The surface of guanine deaminase that this binder covers is built mainly from helices, with a few loop residues alongside. It mixes acidic and amide side chains with exposed hydrophobic ones, and the 90-residue minibinder lays its second helix across it.

Target sequence: MTFQPSILEIQLPDWIDTFLRERPGYISPVEDRMSFVIEAAQLNVFKGTGGPFAAAVFETESGKLVSLAVNLVTSGGLSILHAEMLALALAQRKVGTYDLGRYDVPGHDLVASAEPCAMCLGAIPWSGVRRVIVGASDSDVRAIGFDEGPKIKDWKSELEKRGIATICDVRREAAVQVLLNYSLQGGKIYNSRESG

Starting binder sequence: MSRKELKDKAEKLVEEYAEKLKAFDDDYGIKLYRFNLYYRLLAFAKKFSDDDDEDENKILEKYLKEVENAKSEEELEKASKILNELVKKK

This is the structural model for those sequences.
């Protein structure tokens, strides 16, 4: 037995491959990009493969889908497996750079079904994405019991200062419905430090 | 309808709309919202499968009918409130 593995493997749910094959590779309107992400979040809930969140990276101008991920905290057993973190990682591997805003690659959107938590907000500036598109709000997520962490006071302004545009409340009601469905079916609220 | 019949119908509708969502057309957003609302009925019927309450089942039937008949996001939003109110009482 080694002290620790030299490779950490994270496996997306097997339905994602089929989902991607059966849908367009390019999605232009921001509302449709969000609807696509919301559909993935609802399927993650429906199929029992994780929490009620999804995120995708698109090329901003062309609408090319670069990556899609869903929340895998409970199913993957790792607290960092938020959809945004996975979508960014997958996109960076596909594009071949940690900097999705590099001068010689297209600009990129991060589309998240819900407002990013403190961890994911911290990751966004280093990812190089140029625009963040949000469905459900922080209050919507907290309303079903999730801890979003210690966010910086005006995260939208802080991203804008770094040249990262933000668009919020995109398809918000549909995004909230996924959260409500997760809560209704008794989905785990993975805040950690559970008392028992 | 019984709770089991409502569950079975919701399951069929969820599967039907999962297939319909593959057609990425002008109606995609409305189909997605309808899919989410059928899933909500399925989730409710599964969670409370032992509660074959006749009055609740009538409310669930009204919800299903309102979702089926809705032609706009506004109408779907109004329909969603029917089940949301029932869930709050549980």

Every structure and every effect on binding described here is computed rather than measured. All mutations are in the binder, and each mutant is built on and compared with the running best, initially the starting design.

Problem: Do Y39F and A43L, both in helix 2, reduce the binder's predicted affinity?

Solution: No, they raise it greatly in the prediction, and both are carried forward. Without its hydroxyl, residue 39 gives up a hydrogen bond to target Q185 and contact with V45, but still rests against Q42, F46 and N181. Alanine 43 reaches only target L184, whereas leucine also meets N181 and Q185. Fuller nonpolar packing probably outweighs the lost bond, though neither mutation can be credited alone.

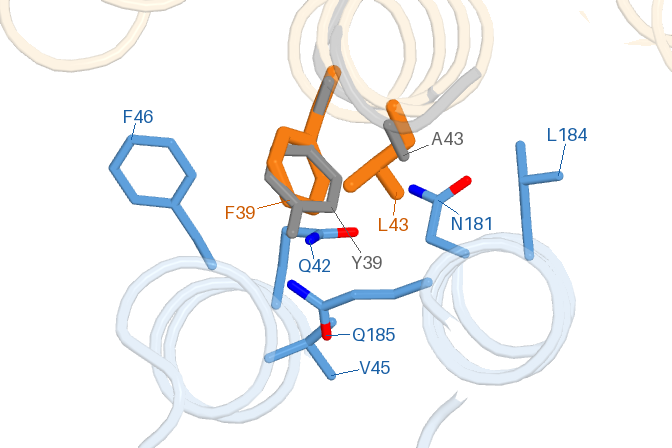
Y39F and A43L beside target Q42, F46, N181, L184 and Q185, with old side chains gray, new ones orange and target residues blue. Only one of the repeated predictions is pictured each time, with dashes for its possible hydrogen bonds; a bond that most other predictions lack is treated as absent in the text.

Problem: Do L21Q in helix 1 and L43W in helix 2 bring stronger predicted binding than the running best?

Solution: No, modelled binding weakens sharply. In the running best, L21 lies against target E39, and L43 against N181, L184 and Q185. The mutant cannot be placed reliably, so crowding by the large tryptophan is only a guess.

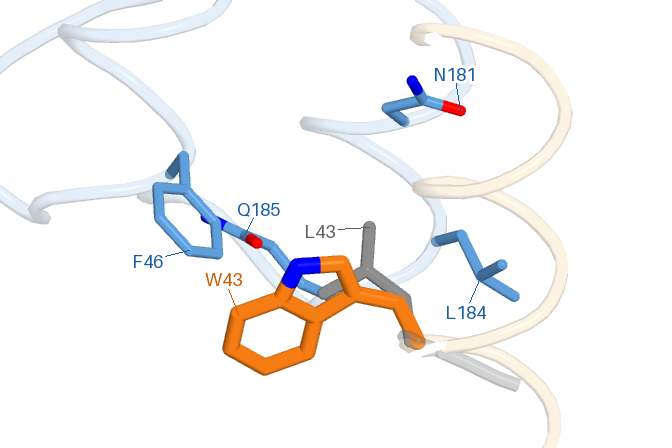
L43W beside target F46, N181, L184 and Q185.

Problem: Is the mutant with K22E in helix 1 and K47G in helix 2 predicted to be a stronger binder or a weaker one?

Solution: A far weaker one, as modelled, with no dependable placement. The mutations remove K22's salt bridge to target E22 and the K47 side chain that lies on target L184. Facing negative charges and a helix loosened by glycine could both contribute.

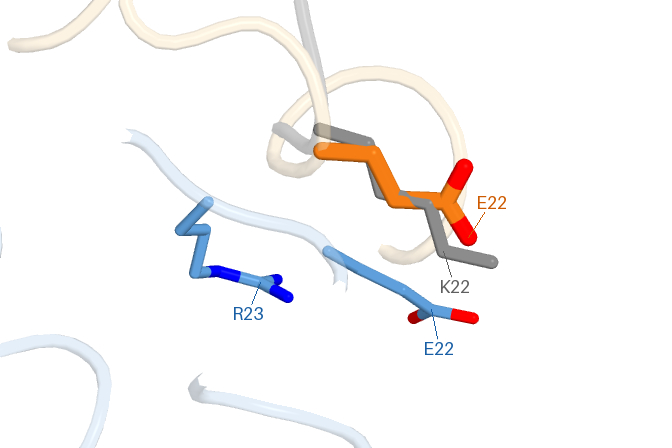
K22E, laid onto the earlier design's pose, near target E22 and R23.

Problem: What do G29Q and R40W, both in helix 2, do to predicted binding?

Solution: They are expected to impair it severely. Glutamine 29 adds contact with target E31 and a hydrogen bond to D32. Tryptophan 40 still touches target N181 and L184, but lacks arginine's hydrogen bonds to N181 and the L180 backbone. Binder K22 also loses its distant salt bridge, suggesting that the added bulk shifts the binder.

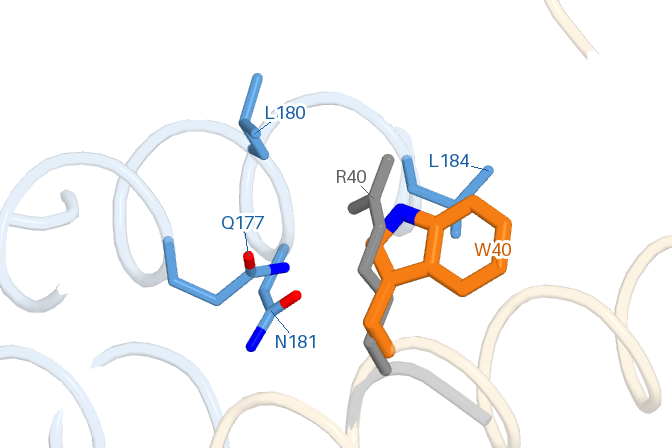
R40W among target Q177, L180, N181 and L184.

Problem: Does F24E, in the loop after helix 1, reduce predicted affinity?

Solution: Yes, computed affinity falls. Phenylalanine touches target P24, I27 and D32, while glutamate keeps only P24. A carboxylate is probably a poor cover for nonpolar residues bordered by an aspartate.

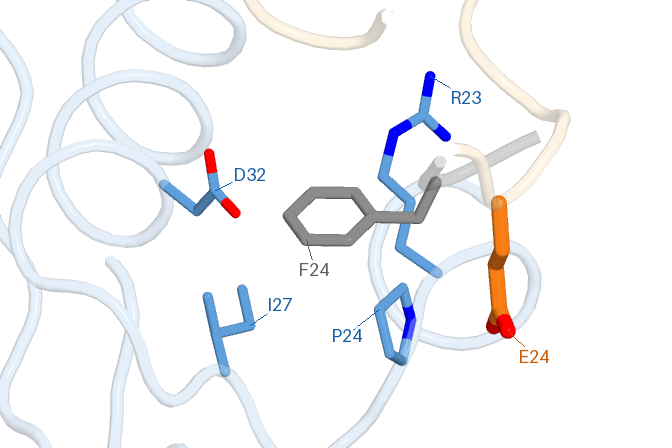
F24E near target P24, I27 and D32.

Problem: Do F35I and L43M, both in helix 2, strengthen predicted binding?

Solution: No, modelled binding weakens. Isoleucine 35 fails to hold the ring's contact with target Q42. Methionine 43 keeps leucine's partners and adds target F46, but binder V14 loses its own contact with F46. The extra reach apparently does not repay these losses.

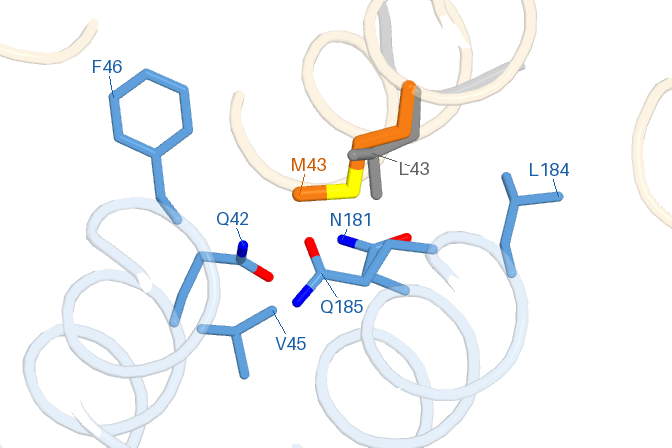
L43M beside target F46, N181, L184 and Q185.

Problem: Does K47F, in helix 2, make a stronger or a weaker predicted binder?

Solution: A much weaker one, by the computation. Lysine lies along target L184 and hydrogen-bonds to its backbone. A phenyl ring offers no such bond, which may matter, but the mutant's placement is too uncertain to tell.

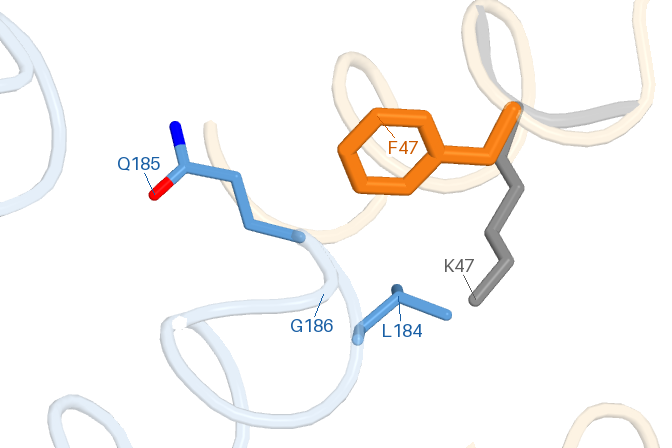
K47F, laid onto the earlier design's pose, near target L184, Q185 and G186.

Problem: How do F24V in the loop and L32Y in helix 2 affect predicted binding?

Solution: They greatly impair it in the model, and no clear bound arrangement emerges. Valine may be too short to span target P24, I27 and D32 as phenylalanine does. Tyrosine may be too large for leucine's seat among target S35, I38 and E39.

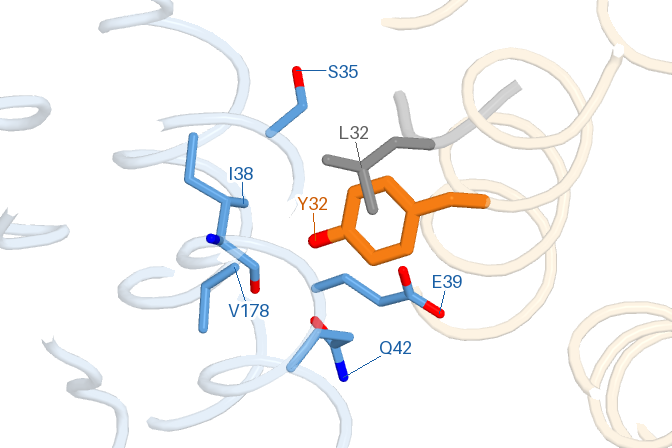
L32Y beside target S35, I38, E39 and Q42.

Problem: Do F35E and K47M, both in helix 2, lower predicted affinity?

Solution: Yes, computed affinity drops steeply, and the new contacts cannot be trusted. A charge replaces the ring resting on target Q42, while methionine lacks lysine's amino group for bonding to the target L184 backbone. Either could be responsible.

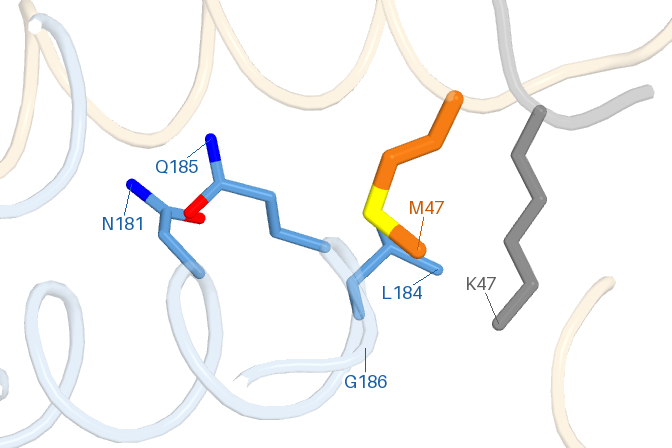
K47M, laid onto the earlier design's pose, near target N181, L184 and Q185.

Problem: Does V14M, in helix 1, bring stronger predicted binding?

Solution: No, modelled binding roughly matches the running best, so valine stays. Both side chains touch only target F46, and the longer one finds no further partner.

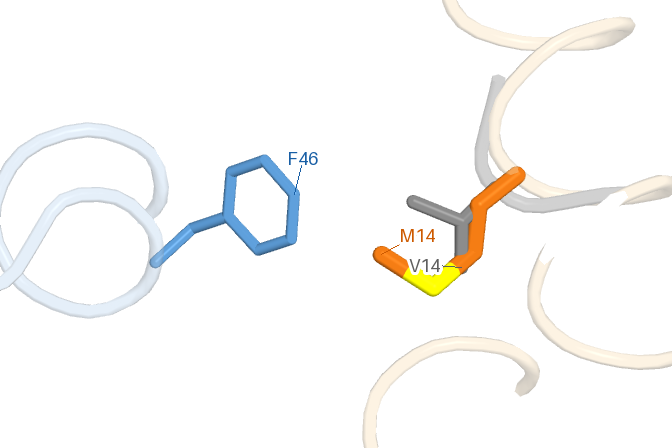
V14M next to target F46.

Problem: Which better describes the helix 4 mutant S80K, a stronger predicted binder or a weaker one?

Solution: A weaker one, as computed. Serine only grazes target Q177 and lysine settles against it, but binder Y33 loses contact with target A174. The long side chain may disturb nearby packing, although the contacts do not settle the cause.

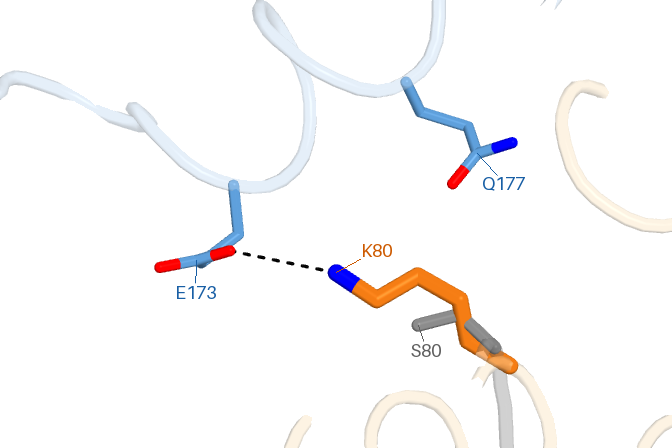
S80K near target E173 and Q177.

Problem: What does N84I, in helix 4, do to predicted binding?

Solution: It enhances modelled binding and joins the running best. Asparagine hardly reaches target Q177 and L180, whereas isoleucine packs against L180, a plausible gain from pairing two aliphatic side chains. Binder Y33 and R40 also gain hydrogen bonds to target Q177, while R40 releases the L180 backbone.

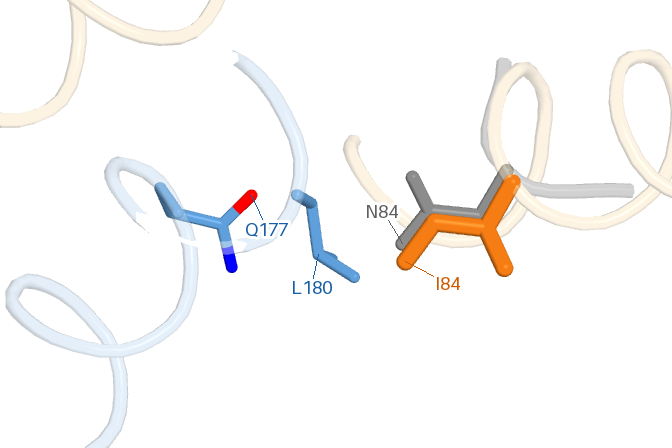
N84I beside target Q177 and L180.

Problem: Do Y28F and F35S, both in helix 2, reduce predicted affinity?

Solution: Yes, the expected loss is large. Phenylalanine 28 stays against target S35 and E39, but loses tyrosine's hydrogen bonds to E39 and the S35 backbone, along with contact with F36. Serine 35 scarcely reaches target Q42, where the ring sits in the running best. Both the missing hydroxyl and the missing ring may count.

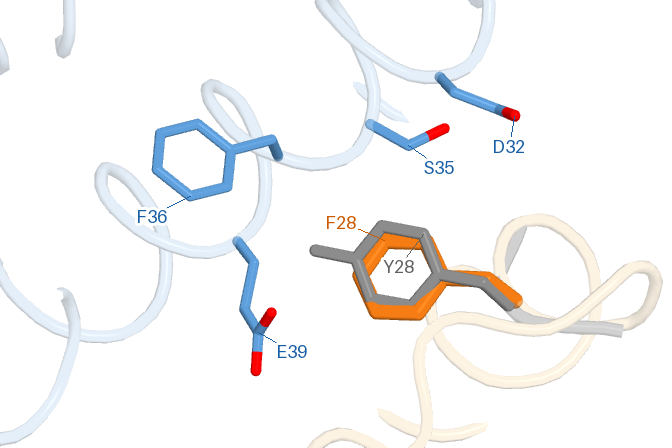
Y28F near target S35, F36 and E39.

Problem: Does Y33H, in helix 2, produce stronger predicted binding?

Solution: No, computed binding is far weaker. Tyrosine lies across target E173, A174 and Q177 and hydrogen-bonds to Q177. Histidine only brushes this patch, probably because its smaller ring lacks the reach.

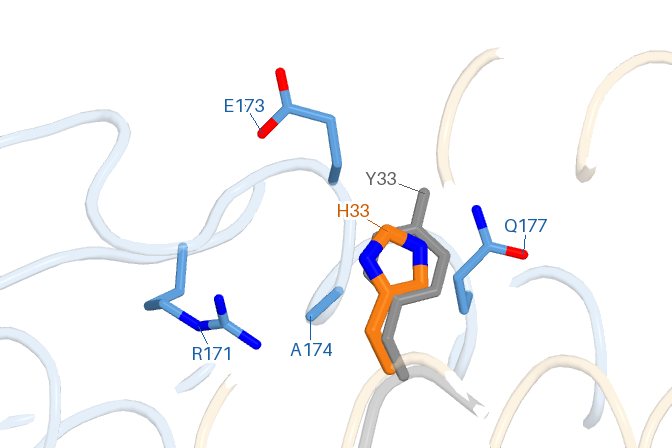
Y33H near target R171, E173, A174 and Q177.

Problem: Is the helix 2 mutant L37Y expected to bind more strongly or more weakly?

Solution: Much more weakly, in the prediction. Both residues touch target Q177, but with tyrosine here, binder Y33 loses its bond to Q177, I84 leaves target L180 and F39 leaves target Q42. Despite gains elsewhere, such as binder F44 meeting target L184, the ring seems to displace useful neighbours.

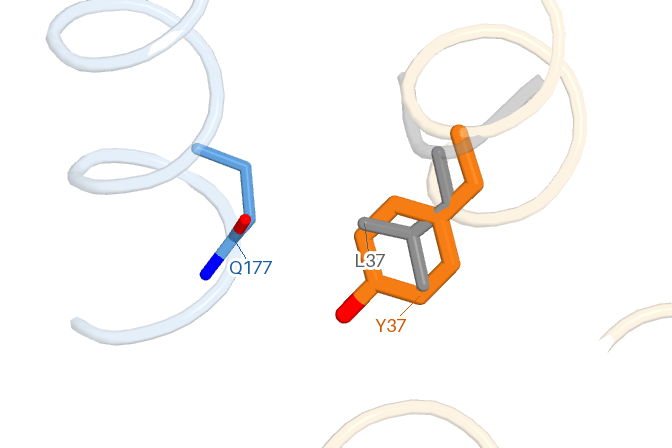
L37Y next to target Q177.

Problem: What do N36A and R40G, both in helix 2, do to predicted binding?

Solution: They enhance modelled binding, and both are kept. Alanine 36 loses contact with target Q42 but retains Q177 and the backbone hydrogen bond to N181. Glycine 40 gives up arginine's packing and its hydrogen bonds to target Q177 and N181. Meanwhile, binder K47 gains packing against target L184, and V87 against target L180. The contacts alone do not explain the improvement, though smaller residues may let the helix settle closer.

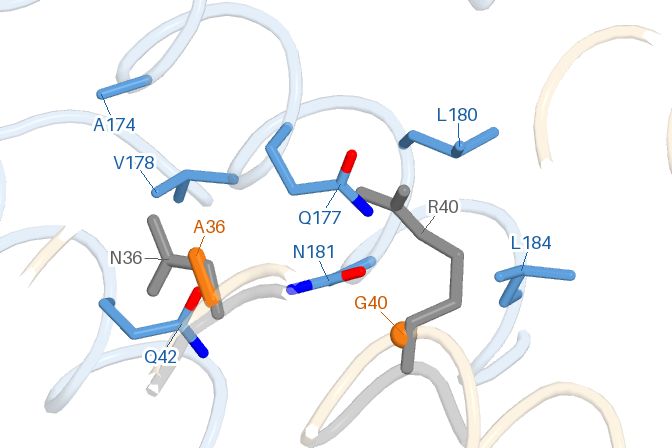
N36A and R40G near target Q42, Q177, L180, N181 and L184.

The overall best design carries N36A, Y39F, R40G, A43L and N84I. It has a confidently modelled interface and is predicted to bind far better than the start.

Final binder sequence: MSRKELKDKAEKLVEEYAEKLKAFDDDYGIKLYRFALYFGLLLFAKKFSDDDDEDENKILEKYLKEVENAKSEEELEKASKILIELVKKK

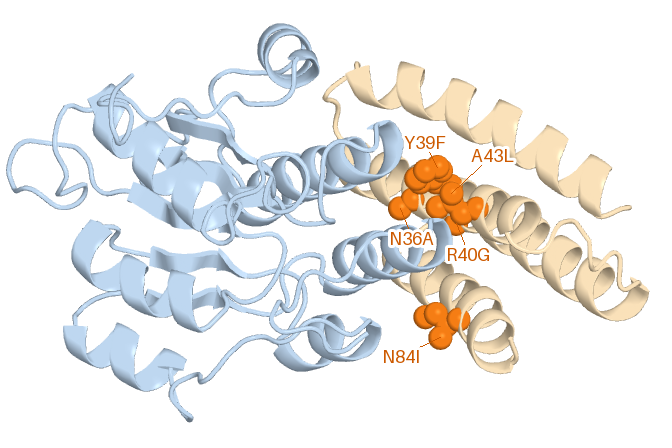
The whole final complex, with the target pale blue, the binder pale orange and side chains that differ from the start as orange spheres.

The predictions favor an interface carried by binder helix 2. They prefer tyrosine at 28, bonding to target E39, and at 33, covering target E173 and A174. Phenylalanines at 35 and 39 suit the area around target Q42, and leucines fit at 32, 37 and 43. Small residues at 36 and 40 are favored together, facing target Q177 and N181. Beyond this helix, the preference is for phenylalanine at 24 over target P24 and I27, and isoleucine at 84 near target L180. Lysine is worth keeping at 47, beside target L184, and possibly at 22, opposite target E22.

The predictions disfavor glutamate at binder positions 22, 24 and 35, lysine at 80, and large aromatic rings at 32, 37, 40, 43 and 47. These lessons are firmest at 24, 33, 37, 47, 80 and 84, where single mutations isolate the effect, while the others rest on paired changes.